The target was a DUF2493 domain-containing protein from Actinomycetes. Its site was a largely helical patch, edged by loops, that offered a binder broad tryptophan rings and exposed stretches of backbone.

Here is the target sequence: MTTPRVLVTGSRTWTDTTVIRDALAKIWQWRPDTVLVTGACPRGADRLAEECWTHWGGQIEQWLADWDRHGRAAGFRRNEHMVAAGADYCLAFIHDNSRGATHCAQAAQRAGIHTVIHRNCHSSTTKD

The binder was a nanobody of 112 residues, which started as: EVQLVESGGGLVQAGGSLRLSCVASGIISDEVLQAWYRQPPGNERDWVATILDDKTKYADSVKGRFTVSRDNAKNTLYLQMNSLEPEDTATYYCWDNRNNIWGQGTLVTVSS

Predicted starting complex, target first:
């Protein structure tokens, strides 16, 4: 069996750790040997997901953007390369319609990767 | 409030076995992700094993020798340690994901 790969993309402004933790727990229940694939953003969804998964002993694979070579397009190019490398699932954590996270999630969907989108909006109040 | 209490540590000869227990007091969670870490003398804590339901993962250094398990009825996490080596000497901690809490630790000393 090949090692599963789960792509994480998300907003640099994502702060809800509980949503990320719960989503990753489902991946663990499926296959704890999953490699978590991220864009290595130093804050937001990438950072929170990496911290959570590594605390559980999970393995991560980081795809760094080459800002020196591609300038402002580096993030989008990195996202395209990440998606092209393939994944079994994509987890997206999108706050306020983040351009980078939305682009990556859409690219994953077009590539046929099963994509789960979690949205967070600044103005929402949930009635229980 | 949740508290974790480890037990079962002690002095054991290389090649021996030991079973650690971690009893959780307080609220029982339906989805319990727990882990064992260890801290060798003078070093940082290292991850050892994680369990959620029946899904486990182990550090490479302990694979095949250690087994993590959980008895939900007793709210207890176990670590069965076989074929112990002197490099396994450490204080062993259990950790609970939901509450982000640690136990006090139990010392395991493996003599050659």
């Amino acid at each position: 069996m090949t090692t599963p790969r789960v792509l994480v993309t998300g907003s640099r402004t994502w702060t809800d750790t509980t949503v990320i933790r719960d989503a990753l727990a489902k991946i663990w229940q499926w296959r704890p040997d999953t490699v978590l694939v991220t864009g290595a953003c130093p804050r937001g969804a990438d950072r929170l997901a990496e911290e959570c998964w590594t605390h559980w002993g999970g393995q991560i694979e980081q795809w760094l953007a080459d800002w020196d070579r591609h300038g402002r397009a580096a993030g989008f190019r990195r996202n395209e390369h990440m998606v092209a490398a393939g994944a079994d699932y994509c987890l997206a954590f999108i706050h306020d319609n983040s351009r980078g996270a939305t682009h990556c999630a859409q690219a994953a969907q077009r590539a046929g990767i099963h994509t789960v989108i979690h949205r967070n909006c600044h103005s929402s109040t949930t009635k229980d | 409030e949740v508290q974790l209490v480890e037990s079962g540590g002690g002095l054991v000869q290389a090649g021996g076995s030991l079973r650690l227990s971690c009893v959780a007091s307080g609220i029982i969670s339906d989805e319990v992700l727990q882990a064992w870490y260890r801290q060798p003398p003078g070093n940082e804590r290292d991850w050892v094993a994680t369990i959620l339901d029946d899904k486990t993962k182990y550090a490479d250094s302990v694979k095949g020798r250690f087994t993590v398990s959980r008895d939900n009825a007793k709210n207890t996490l176990y670590l069965q340690m076989n074929s112990l080596e002197p490099e396994d000497t450490a204080t062993y901690y259990c950790w609970d994901n939901r509450n982000n809490i640690w136990g006090q630790g139990t010392l395991v000393t493996v003599s050659s």

I'll number each chain sequentially, without an antibody numbering scheme. No affinity was measured here; every structure and outcome is a prediction.

In the starting model, the binder's L33, W47, T50, W95 and N97 gathered around target W56, while its Y37, W47 and T50 hydrogen-bonded to the target backbone at H55 and W56. The binder's CDR2 loop lay across target A25, W28, Q29 and P32. This nanobody was our initial running best, and a script made each design by changing the running best of the moment.

The first design, L33->F/L52->E, was predicted to reduce affinity greatly compared with the running best. Binder L33 had rested against target W56, and binder L52 against target A25, W28 and Q29. With both replaced, the nanobody could not be placed reliably. A larger ring may have crowded one contact, and a charge may have suited the other poorly, but this pair could not separate the two effects.

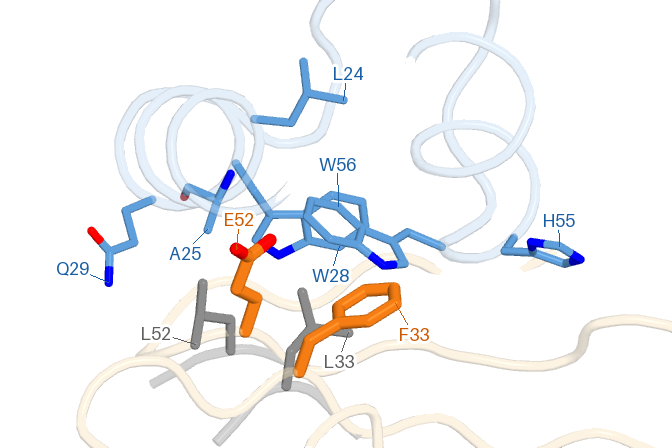
Binder changes L33->F/L52->E are shown near target A25, W28, Q29 and W56, with old side chains gray, new ones orange and target residues blue. Dashes in these pictures mark polar contacts in a single prediction; the text counts only contacts that most of the models share.

Applied to the starting binder, E31->W/D53->T was predicted to be detrimental to binding. Both original residues had hydrogen-bonded to target Q29. The new W31 lay against target R21, A25 and W56 instead, while T53 kept its bond. Nearby, binder D54 gained a hydrogen bond to target Q29, and binder L52 lost its contact with that residue. Perhaps the rearrangement cost more than the tryptophan supplied. Notice that covering new surface did not earn the design a place as the running best.

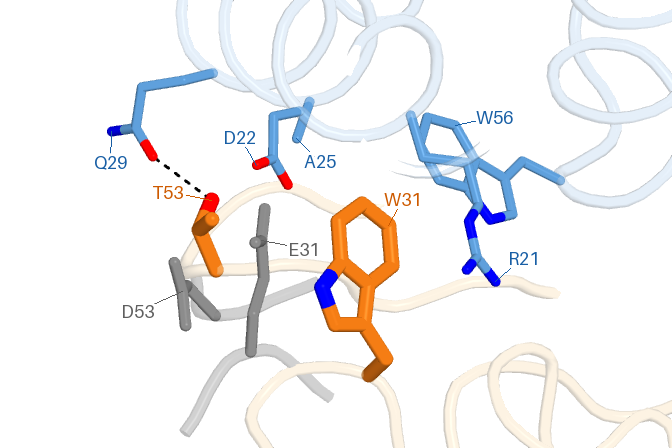
Binder changes E31->W/D53->T appear beside target R21, A25, Q29 and W56.

Assessing L33->R gave a prediction of much poorer binding. The leucine's contact with target W56 gave way to a complex with no dependable arrangement. Arginine can stack on tryptophan, but it is long and charged, and I would infer that this spot suited a compact, greasy side chain better.

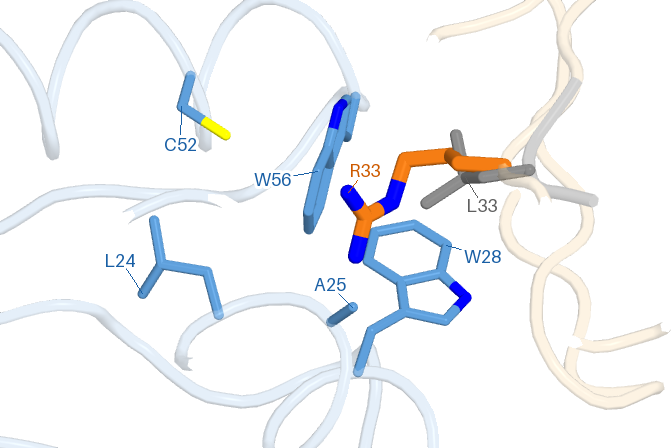
Binder change L33->R is drawn with target L24, A25, W28 and W56.

The predicted outcome of L52->Y for engagement of the target was a large loss. Leucine had fitted against target A25, W28 and Q29, which lay along one face of a helix. With tyrosine, no convincing binding mode emerged. Its long, rigid ring may simply have been the wrong shape for that surface.

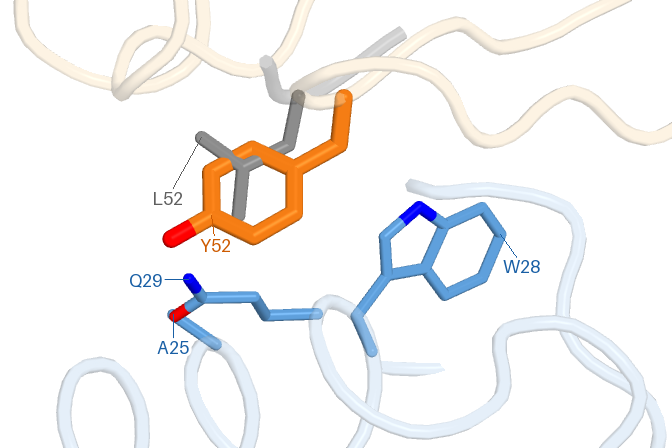
Binder change L52->Y faces target A25, W28 and Q29.

For K57->V, predicted affinity went sharply down. Binder K57 had stretched along target W28, P32 and G57 and hydrogen-bonded to the backbone of that glycine; the valine design had no trustworthy placement. Think of lysine as a hydrocarbon arm with a polar tip. Valine probably lacked the reach, and its side chain offered no hydrogen-bond donor.

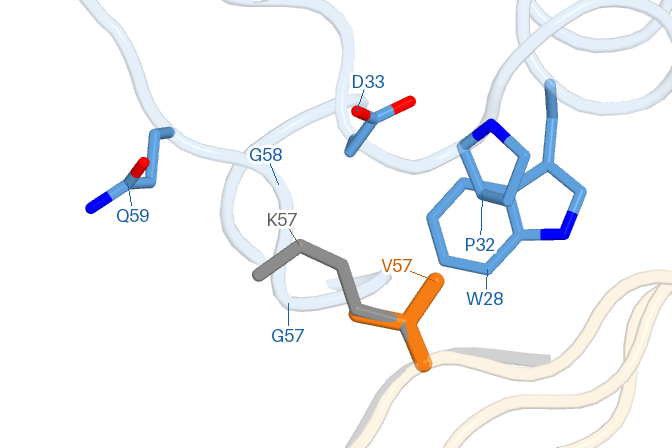
Binder change K57->V is shown with target W28, P32 and G57.

K57->L, compared with the running best, was predicted to weaken affinity severely. Leucine offered more length than valine, yet the model again could not settle on a complex. This suggested that hydrocarbon alone was no substitute for a lysine that both lay along target W28 and P32 and bonded to the backbone of target G57.

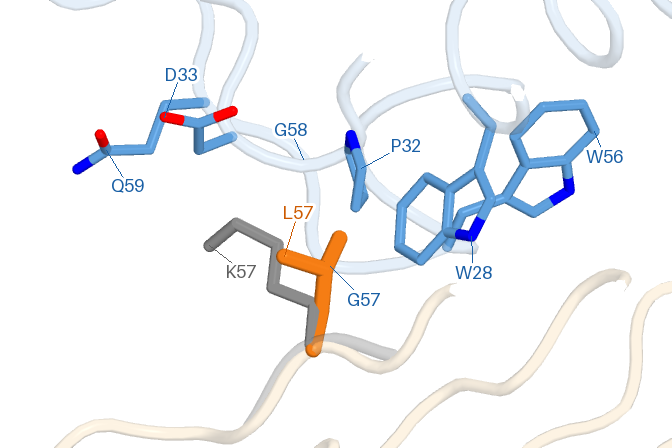
Binder change K57->L appears near target W28, P32, W56 and G57.

The pair E31->I/K55->M was expected to be very harmful to binding. Binder E31 had hydrogen-bonded to target Q29. Binder K55 had leaned on target Q29 and P32, with a backbone hydrogen bond to target W28. Afterward, no contacts could be assigned with confidence. Both changes traded a charged side chain for a nonpolar one, and either could have been responsible.

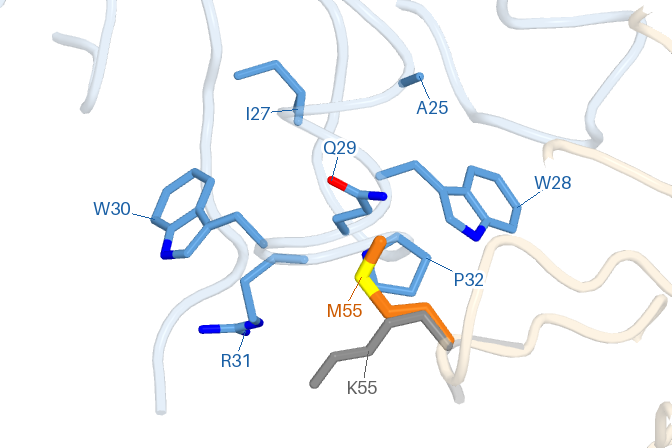
Binder change K55->M is drawn beside target W28, Q29 and P32.

Modelling L33->H/D53->N predicted far poorer binding. Where binder L33 had met target W56 and binder D53 had bonded to target Q29, there was now no well-defined interface. Histidine brought polarity to a hydrophobic contact, and asparagine removed a negative charge. This design alone could not apportion the damage.

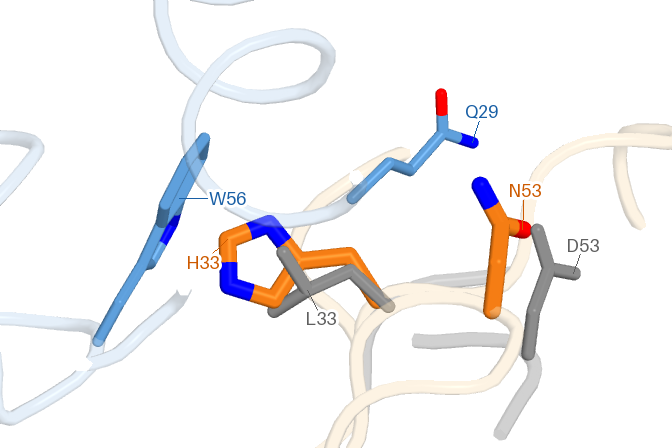
Binder changes L33->H/D53->N are shown with target Q29 and W56.

The computed result of K55->R was a steep loss of binding. The positive charge was preserved, yet the lysine's contacts with target W28, Q29 and P32 gave way to an uncertain placement. So charge alone was apparently not enough. Arginine's broad, flat tip may have fitted poorly where the target helix ran into a loop.

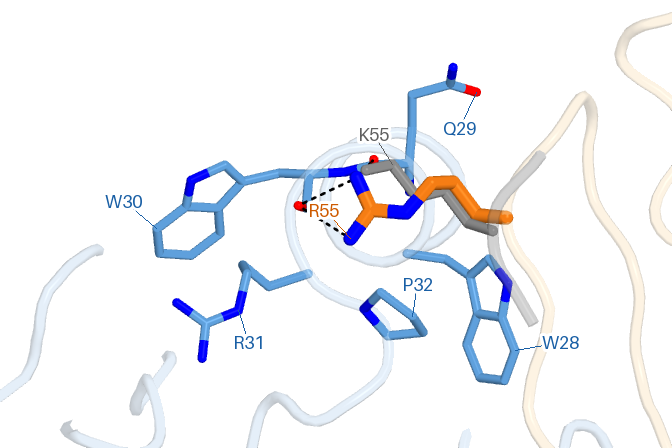
Binder change K55->R sits near target W28, Q29, W30 and P32.

With D53->N by itself, expected affinity fell a long way. The aspartate had hydrogen-bonded to target Q29, and although asparagine could in principle do likewise, no reliable complex formed in the model. It is tempting to blame the missing charge, but neutral threonine had kept that bond in an earlier pair. The contacts did not explain this one.

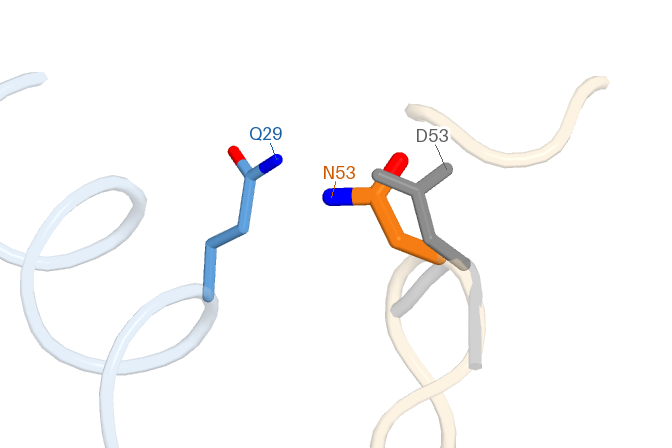
Binder change D53->N is shown next to target Q29.

L33->K, set against the running best, was predicted to cut affinity drastically. The leucine had touched target W56, whereas the lysine design found no clear seat on the target. Like arginine, lysine probably put a charge where close nonpolar contact was preferred. None of the changes so far had been kept, so the running best was still the starting nanobody.

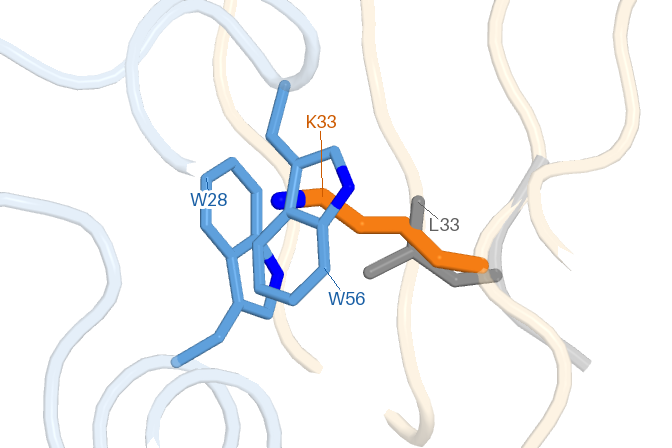
Binder change L33->K appears with target W28 and W56.

Applied to that binder, E31->Y/N97->D was predicted to be beneficial for binding. Binder N97, in CDR3, had pressed against target W56 and hydrogen-bonded to it. D97 retained both interactions and added a salt bridge to target R21. Meanwhile, binder Y31 gave up the glutamate's bond to target Q29 and made no lasting contact. The salt bridge was a plausible source of the gain, since aspartate added charge with almost no change of shape, but neither change was tested alone. Both were carried forward in the new running best.

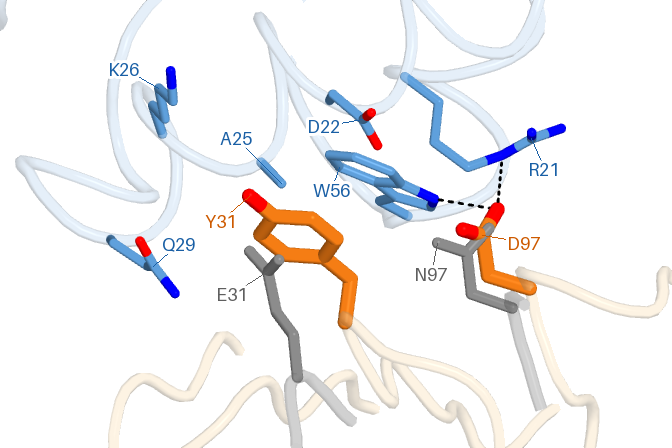
Binder changes E31->Y/N97->D are drawn with target R21, A25, Q29 and W56.

When evaluated, L52->I/D97->Q was predicted to give much weaker binding. Binder L52 had nestled against target A25, W28 and Q29, and binder D97 had engaged target R21 and W56; the new design could not be positioned with any certainty. Glutamine was longer and had no charge for a salt bridge, while isoleucine branched closer to the backbone than leucine. Either might have spoiled the fit, and both were discarded.

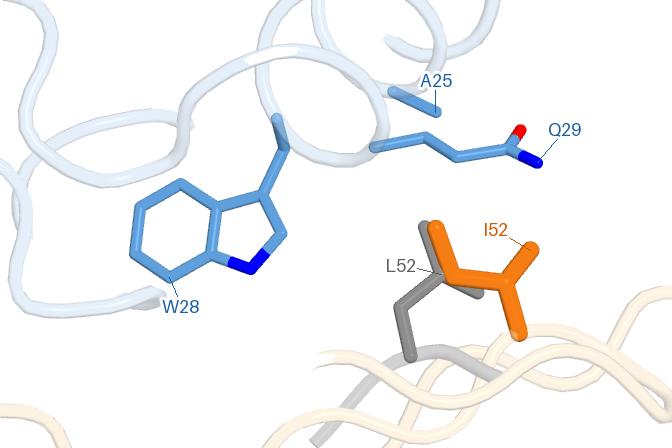
Binder change L52->I is shown against target A25, W28 and Q29.

The predicted outcome of Y31->G/D97->P was a major loss of engagement. Binder Y31 had held no steady contact, but binder D97 had linked target R21 and W56, and now the whole placement was in doubt. Proline could supply neither the charge nor the side-chain hydrogen bonding, and it may have bent CDR3. Glycine may also have loosened CDR1. The running best stayed as it was.

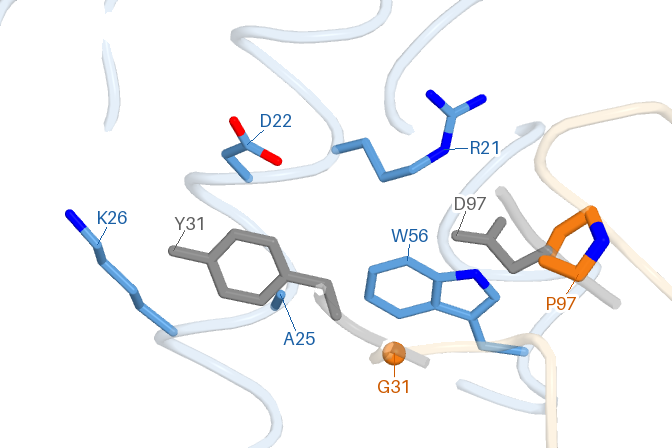
Binder changes Y31->G/D97->P appear near target R21, A25 and W56.

For Y31->P, predicted affinity went up. The tyrosine had lacked a stable partner on the target, and the proline only grazed target Q29, so direct contact explained little. Because proline restricts the backbone, one possibility is that it held CDR1 in a shape suited to the site. This change was kept, alongside binder D97, in the new running best.

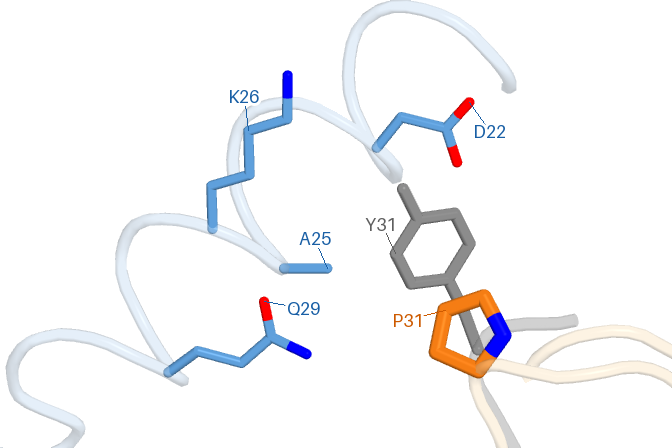
Binder change Y31->P is drawn with target D22, A25, K26 and Q29.

T56->I/K57->Y, compared with that running best, was predicted to lower affinity greatly. Binder T56 had merely brushed target W28 and P32, whereas binder K57 had lain against both and bonded to the backbone of target G57. The changed nanobody had no credible bound arrangement. Losing the lysine was a likely cause, given the earlier single changes there, although the isoleucine could have contributed. Neither change was kept.

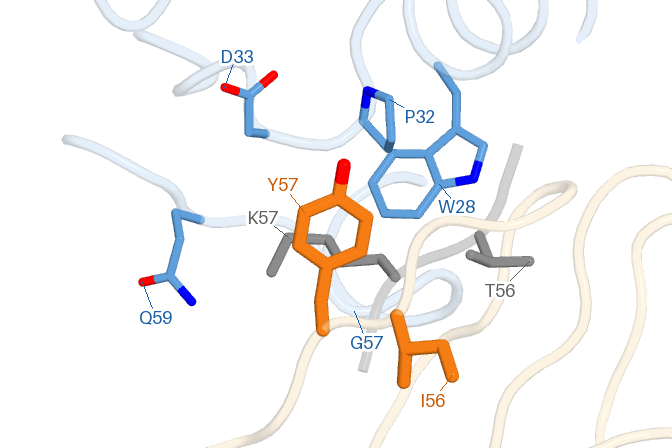
Binder changes T56->I/K57->Y are shown beside target W28, P32 and G57.

The best design overall therefore carried E31->P/N97->D relative to the start. It had a confidently modelled interface and was predicted to bind far better than the original nanobody.

Its sequence was: EVQLVESGGGLVQAGGSLRLSCVASGIISDPVLQAWYRQPPGNERDWVATILDDKTKYADSVKGRFTVSRDNAKNTLYLQMNSLEPEDTATYYCWDDRNNIWGQGTLVTVSS

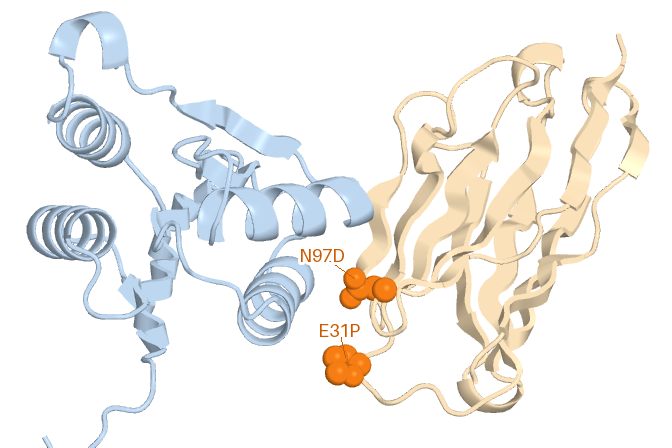
The whole final complex is shown with the target pale blue, the binder pale orange and the side chains changed by E31->P/N97->D as orange spheres.

So what did the predictions favor for this target? Around target W56, they favored a snug nonpolar and aromatic surround from binder L33, W47, T50 and W95, with binder Y37, W47 and T50 bonding to the target backbone. Of those positions only 33 was varied, and positive charges there fared badly, as did rings in paired changes. At binder position 97, the preferred designs had a short acidic side chain that kept hold of target W56 while pairing with target R21. At binder position 31, on the rim, proline did better than tyrosine, possibly through loop shape.

Along target W28, Q29 and P32, the predictions favored the binder's original CDR2: leucine at 52 against the helix, aspartate at 53 for target Q29, and slender lysines at 55 and 57, the latter reaching the backbone of target G57. They argued against a bulky ring at 52 or a shorter, purely hydrophobic side chain at 57, and against assuming that changes as mild as D53->N or K55->R would be harmless.